Substitutions in an antibody Fv against a Phnomibacter DUF982 domain-containing protein

The binder covers a mostly helical surface of a DUF982 domain-containing protein from Phnomibacter, where exposed aromatic side chains lie among glutamates, glutamines and arginines.

Target sequence: MRNFTPEDLIAFHYNESSLTDTVAIAEALESSWPLQEKYRVIQDAARSLDRAKTAPRRQSVEAILAYGMAEIDTPTME

Starting Fv: VH: EVQLEQSGAELMKPGASVKISCKATGYSIKRSYLEWIKQRPGHSLEWIGEIAPDRGSKYYNEKVKGKVTFTADASSNTAYMQLSSLTSEDSAVYYCARGPPAFAYWGQGTTLTVSS VL: DIELTQSPATLSVTPGDSVSLSCRASQSVSNFLHWYQQKSHESPRLLIKYASLRQSGIPSRFSGSGSGTDFTLSINSVETEDFGVYFCQQGYDLPYTFGGGTKLDIK

Backbone model:
Amino acid sequence: MRNFTPEDLIAFHYNESSLTDTVAIAEALESSWPLQEKYRVIQDAARSLDRAKTAPRRQSVEAILAYGMAEIDTPTME
Amino acid sequence: EVQLEQSGAELMKPGASVKISCKATGYSIKRSYLEWIKQRPGHSLEWIGEIAPDRGSKYYNEKVKGKVTFTADASSNTAYMQLSSLTSEDSAVYYCARGPPAFAYWGQGTTLTVSS
Amino acid sequence: DIELTQSPATLSVTPGDSVSLSCRASQSVSNFLHWYQQKSHESPRLLIKYASLRQSGIPSRFSGSGSGTDFTLSINSVETEDFGVYFCQQGYDLPYTFGGGTKLDIK
Repeated sequence: MRNFTPEDLIAFHYNESSLTDTVAIAEALESSWPLQEKYRVIQDAARSLDRAKTAPRRQSVEAILAYGMAEIDTPTME
Repeated sequence: EVQLEQSGAELMKPGASVKISCKATGYSIKRSYLEWIKQRPGHSLEWIGEIAPDRGSKYYNEKVKGKVTFTADASSNTAYMQLSSLTSEDSAVYYCARGPPAFAYWGQGTTLTVSS
Repeated sequence: DIELTQSPATLSVTPGDSVSLSCRASQSVSNFLHWYQQKSHESPRLLIKYASLRQSGIPSRFSGSGSGTDFTLSINSVETEDFGVYFCQQGYDLPYTFGGGTKLDIK
């Protein structure tokens, strides 16, 4: 069995692997419990990262506006 | 060859509890996720959740949290799903299947009927 | 939860016809889209995994395509044994979800 890195599994998760690697990883996931466990960790991390990217960006937007809006700053409460 | 054999049909009263078994042959249940799926008559399939018997970790669909409990016994190579506080909404065929994301091996199904 | 919408709900064909069944996801599931066949009083049978990979033992007249949100199961030259209900399932994000199914009937 080929040894797959975390980067290989991340690429697989996002459908960014070659056809050859996609087939190999798909087959390996069905037969290797250690690989399945590694992939679940990757899968969970990817979900958490996606949530962080969609987490409230208000504070980040407000910081950018405060920085770049020297002449006009119009954010109101609410 | 990989096979999943489920316990037989159950006729239960509202408010009771039931435990459905899924015995694996041809592989060790400690080497994969085991999935549970519900199918009400004339409806699509609904994923209930999974157990990883090696570590005892479990994931339940939020729709069934508090209703369903997964267990497994490695010495008998058998997984179990217990449903509690049964209602008529629990009447369905319940399948076990071997994970991961694609389910290649399914049990034969266990029909649960809940009626007064 | 990722919603899978299958169309059409029912498809009536004559043996020998070629058909395409659609599955659309409410958000990207990458290529983690799998297809199953279920006949009356039977367990589902895996046909296609990861959008396009045919499961061992599945006839070559079955093929799958798509990625992201739009997926297709194709059956080239339908045989009488192909009648039943077809479900798509995403394995990308928990909870795993199934489509509502497409019933393939003889015309």

Residues are numbered sequentially along each chain, not by an antibody scheme, and those without a heavy-chain or light-chain label belong to the target. All structures and outcomes here are computed predictions about the interface, not measurements. Each mutant is made from and compared with the running best, initially the starting Fv.

Heavy-chain D54S replaces a CDR-H2 aspartate that rests against and hydrogen-bonds to target W33, near the like-charged E37. The prediction is essentially unchanged, and the aspartate stays. Serine keeps the hydrogen bond, and relief of charge repulsion may offset the packing it gives up.

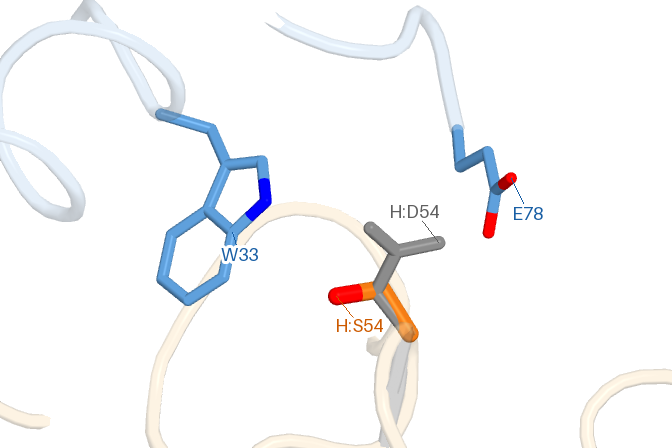
Heavy-chain D54S with target W33 and E78, the old binder overlaid on the new pose (old side chain gray, new orange, target residues blue). In every panel, a dashed line is a polar contact in that particular model; the text counts only contacts that most of the models share.

Light-chain F32Y adds a hydroxyl to a CDR-L1 ring that sits against target F12, H13 and Y39. The result is a predicted loss. The mutant cannot be placed reliably on the target, so crowding by the hydroxyl is only a possible explanation.

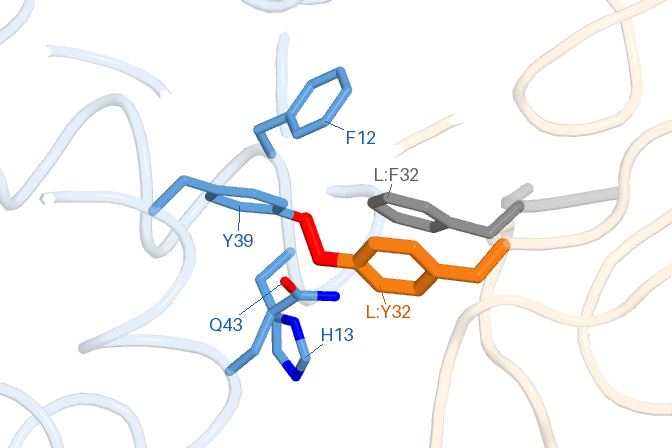
Light-chain F32Y with target F12, H13, Y39 and Q43.

In the same loop, light-chain S30G removes a serine that hydrogen-bonds to the target backbone at H13 and N15. A loss is predicted. Glycine only grazes N15, suggesting that the serine hydroxyl helps anchor this loop.

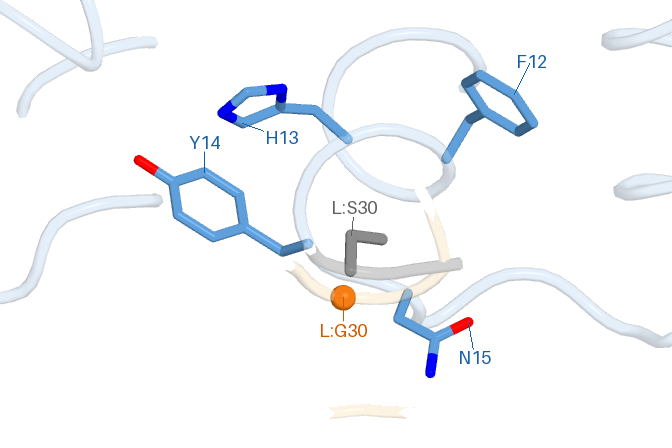
Light-chain S30G with target F12, H13, Y14 and N15.

Heavy-chain R31T shortens a CDR-H1 residue in marginal contact with target W33. The computed effect is neutral, and the substitution is not kept. Threonine merely brushes W33 and Q36, so neither side chain seems to contribute much in this background.

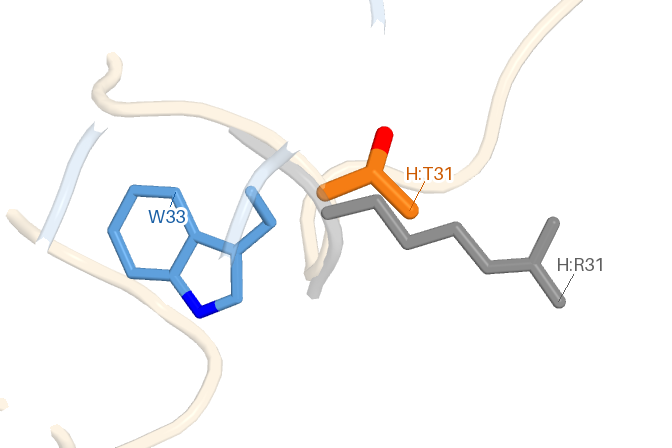
Heavy-chain R31T with target W33.

Heavy-chain S32Y puts a large ring in place of a CDR-H1 serine at the fringe of target W33 and Q36. It brings a predicted loss. No dependable binding geometry emerges to explain this, although the ring may simply lack room.

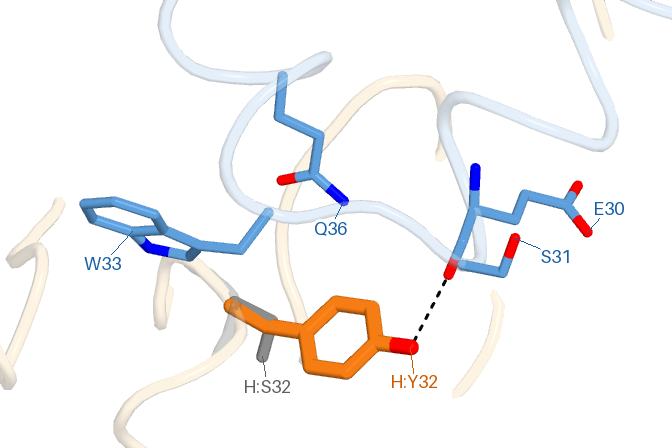
Heavy-chain S32Y with target E30, S31, W33 and Q36.

Heavy-chain P100S changes a CDR-H3 proline that lies against target E30 and Q36. This mutant shows a predicted loss. Serine hydrogen-bonds to R40 and makes a backbone hydrogen bond with Q36, but heavy-chain D54 loses its bond to W33 and light-chain D93 approaches the like-charged D50. The new polar contacts may not repay the loss of nonpolar packing.

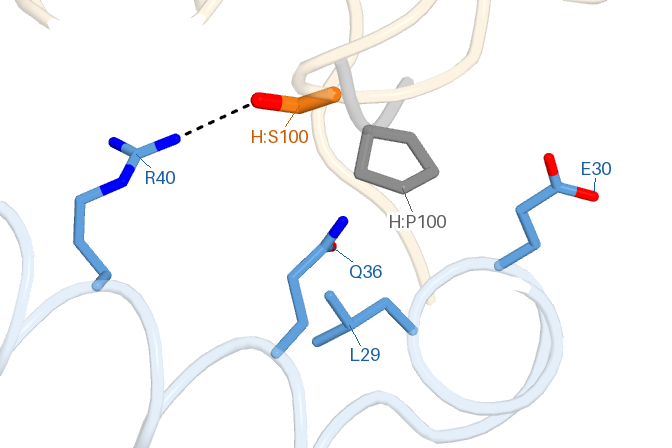
Heavy-chain P100S with target L29, E30, Q36 and R40.

Light-chain F32N exchanges the ring that meets target F12, H13 and Y39 for a small amide. The outcome is a predicted gain, and this mutant becomes the running best. Asparagine only skims Y39 and Q43, and light-chain Y92 loses its backbone hydrogen bond with Q43, so the contacts do not explain the gain. Taken with the tyrosine result, it suggests that an aromatic ring fits awkwardly here.

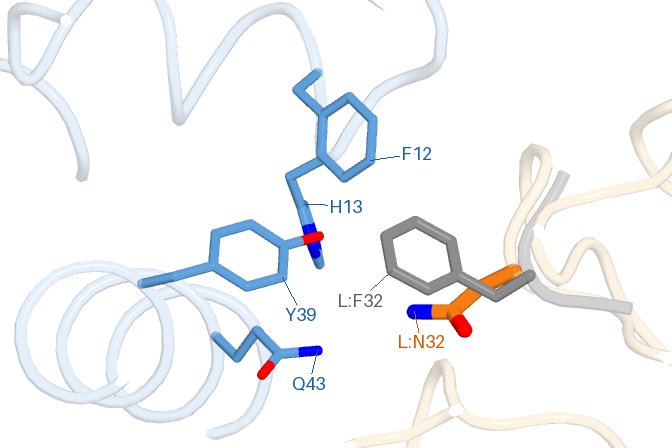
Light-chain F32N with target F12, H13, Y39 and Q43.

Heavy-chain P100L alters the CDR-H3 proline, which now makes only glancing contact with target Q36 and R40. No real change is predicted, and proline is retained. Leucine settles against Q36. Its tolerance hints that nonpolar character matters more than the proline ring, though serine was tested in a different background.

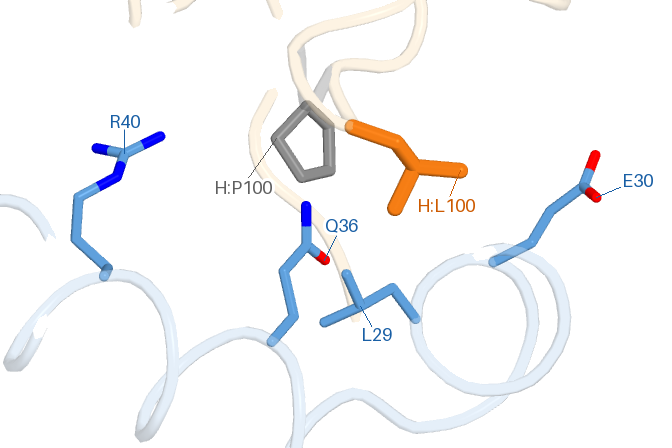
Heavy-chain P100L with target L29, E30, Q36 and R40.

Light-chain Y96E replaces a CDR-L3 tyrosine hydrogen-bonded to target R40. The mutant is predicted to be level with the running best and is set aside. Glutamate finds no lasting contact despite its complementary charge, which implies that the tyrosine's hydrogen bond is dispensable.

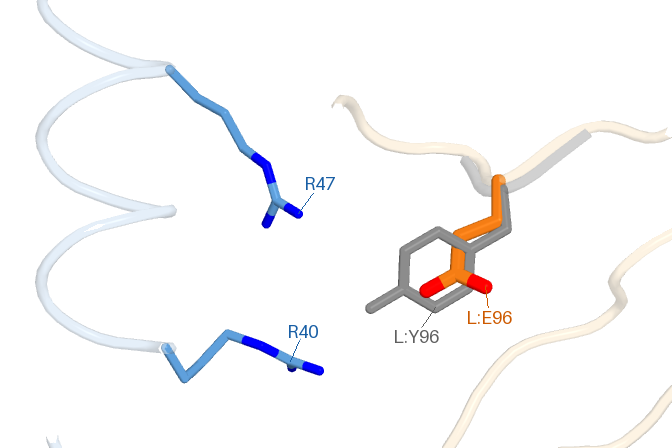
Light-chain Y96E with target R40 and R47.

Heavy-chain R55G removes the CDR-H2 side chain that forms a salt bridge with target E37. The predicted loss is large. Glycine makes no stable contact, and heavy-chain D54 leaves W33, while heavy-chain P53 and heavy-chain P101 meet W33 and Y39, respectively. Losing the charge pair and loosening the loop probably both contribute.

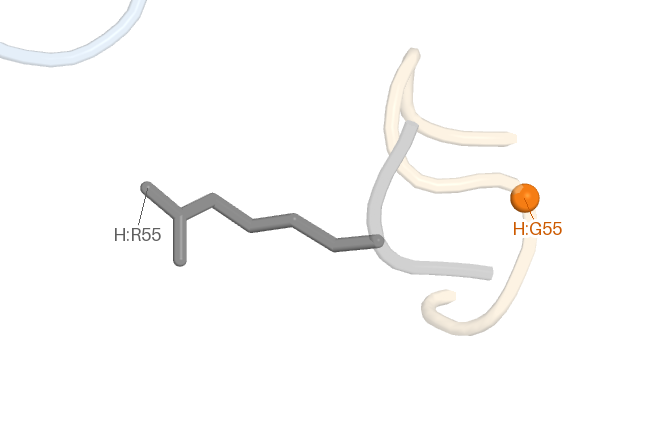
Heavy-chain R55G, with the old binder overlaid on the new pose and no target residue near enough to draw.

Light-chain Y92H places a smaller ring at a CDR-L3 position that leans on target H13. A predicted loss follows. Histidine keeps that packing and makes a backbone hydrogen bond with Q43, but light-chain D93 comes close to target D50. Repulsion between these acids may outweigh the added bond.

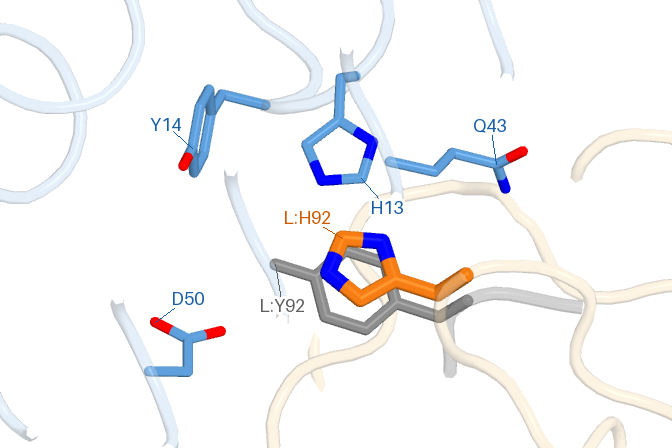
Light-chain Y92H with target H13, Y14, Q43 and D50.

Heavy-chain R31P changes the CDR-H1 arginine, which in the running best lies against target W33. It gives a predicted loss. Proline also contacts W33, but the surrounding packing shifts from heavy-chain Y33 and heavy-chain D54 to heavy-chain S32 and heavy-chain R98. Since threonine was tolerated earlier, proline's backbone constraint is a likelier cause than the missing charge.

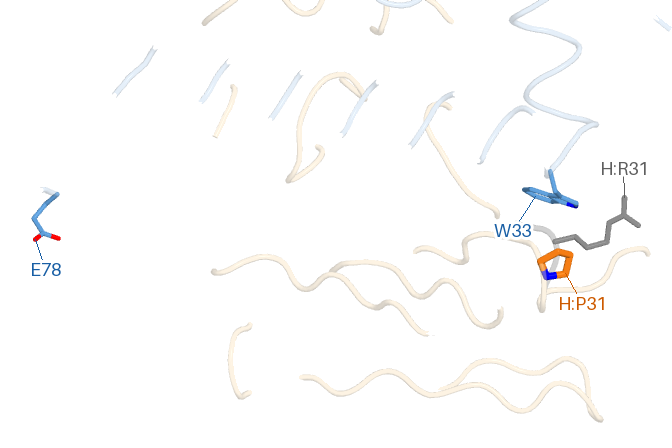
Heavy-chain R31P with target W33 and E78.

Heavy-chain R55K swaps the arginine paired with target E37 for another basic residue. The prediction hardly moves, and arginine stays. Lysine preserves the salt bridge, and the contrast with glycine suggests that the position needs a positive charge able to reach E37.

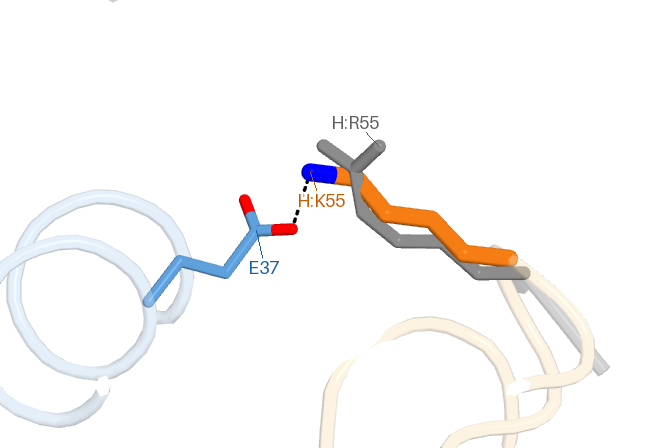
Heavy-chain R55K with target E37.

Heavy-chain Y33D substitutes a short acid for the CDR-H1 ring that contacts both target W33 and R40. This produces a large predicted loss. The modelled complex is too uncertain to assign contacts, but aspartate probably cannot replace the broad packing surface, even with a target arginine nearby.

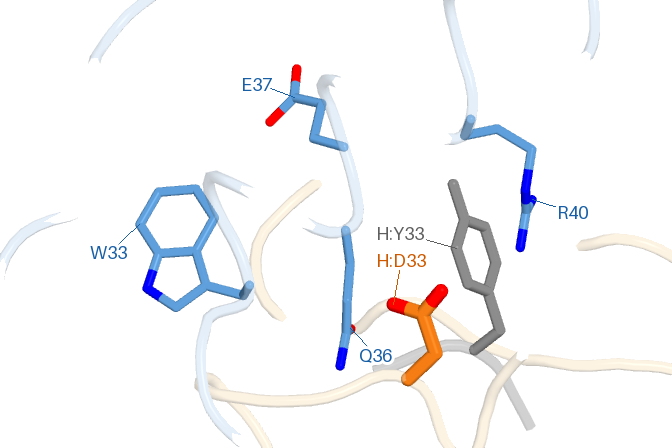
Heavy-chain Y33D with target W33, Q36, E37 and R40.

Heavy-chain P101N changes a CDR-H3 proline that has no persistent contact with the target. A gain is predicted, and the substitution joins light-chain F32N in the running best. Asparagine rests against Y39 and hydrogen-bonds to Q43, while light-chain Q55 gains a hydrogen bond to E30 and heavy-chain D54 loses its own to W33. An amide can both donate and accept hydrogen bonds, which plausibly makes it a good partner for the target glutamine.

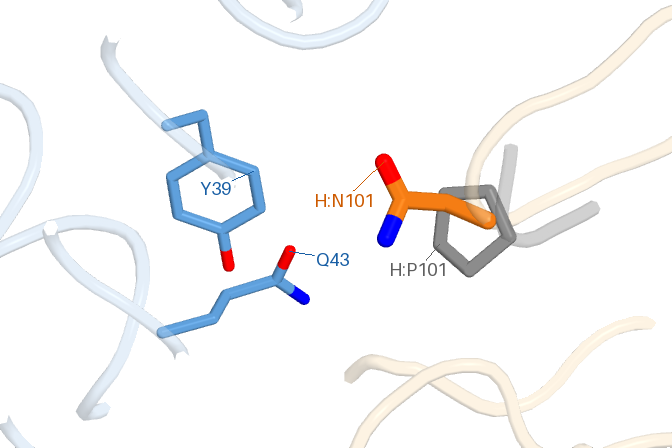
Heavy-chain P101N with target Y39 and Q43.

Light-chain L53F enlarges a CDR-L2 residue seated on target T22 and V23. The mutant registers a predicted loss, so leucine remains. Phenylalanine keeps those contacts and also reaches L19, leaving the loss unexplained, although a rigid ring may follow the helix surface less well.

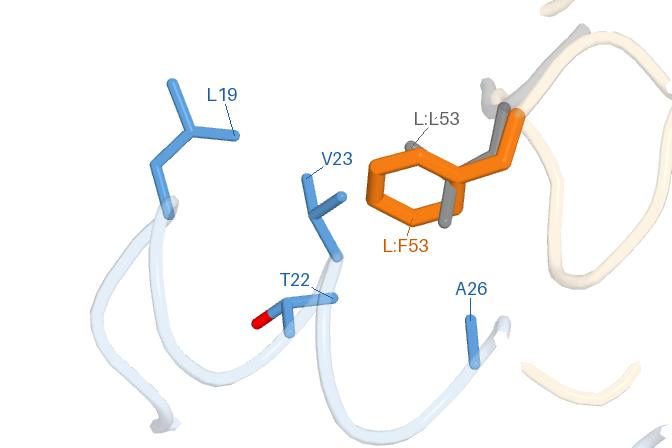
Light-chain L53F with target L19, T22, V23 and A26.

The best design overall carries light-chain F32N/heavy-chain P101N, with a confidently modelled interface and a large predicted gain over the start.

Final Fv: VH: EVQLEQSGAELMKPGASVKISCKATGYSIKRSYLEWIKQRPGHSLEWIGEIAPDRGSKYYNEKVKGKVTFTADASSNTAYMQLSSLTSEDSAVYYCARGPNAFAYWGQGTTLTVSS VL: DIELTQSPATLSVTPGDSVSLSCRASQSVSNNLHWYQQKSHESPRLLIKYASLRQSGIPSRFSGSGSGTDFTLSINSVETEDFGVYFCQQGYDLPYTFGGGTKLDIK

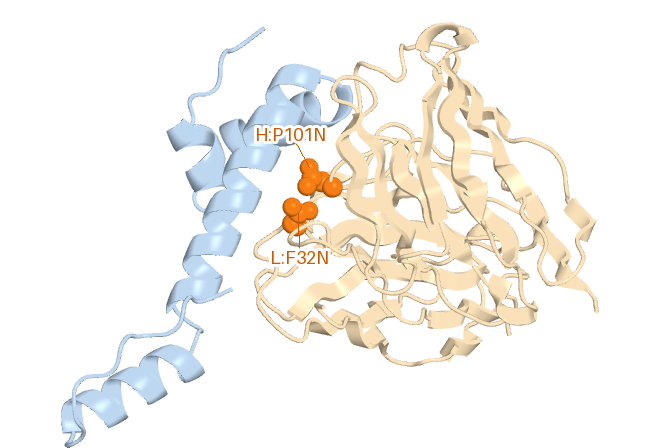
The final complex, with the target pale blue, the binder pale orange and side chains that differ from the start as orange spheres.

Around target W33, E37 and R40, the predictions favor an aromatic ring at heavy-chain 33 and arginine or lysine at heavy-chain 55, the positions where the largest losses occur. Near Q36, Y39 and Q43, they favor proline or leucine at heavy-chain 100 and asparagine at both heavy-chain 101 and light-chain 32. They also favor keeping light-chain S30 for its bonds to the target backbone, light-chain Y92 against H13, and light-chain L53 against T22 and V23. Modelled salt bridges join heavy-chain E50 to R40, light-chain K49 to E30 and light-chain D93 to R47, though no mutant tests them directly.

The predictions disfavor aromatic bulk at light-chain 32, light-chain 53 and heavy-chain 32, proline at heavy-chain 31, aspartate at heavy-chain 33, and glycine in place of an anchoring side chain. Shifts that bring light-chain D93 toward target D50 also accompany predicted losses, even when they add hydrogen bonds elsewhere.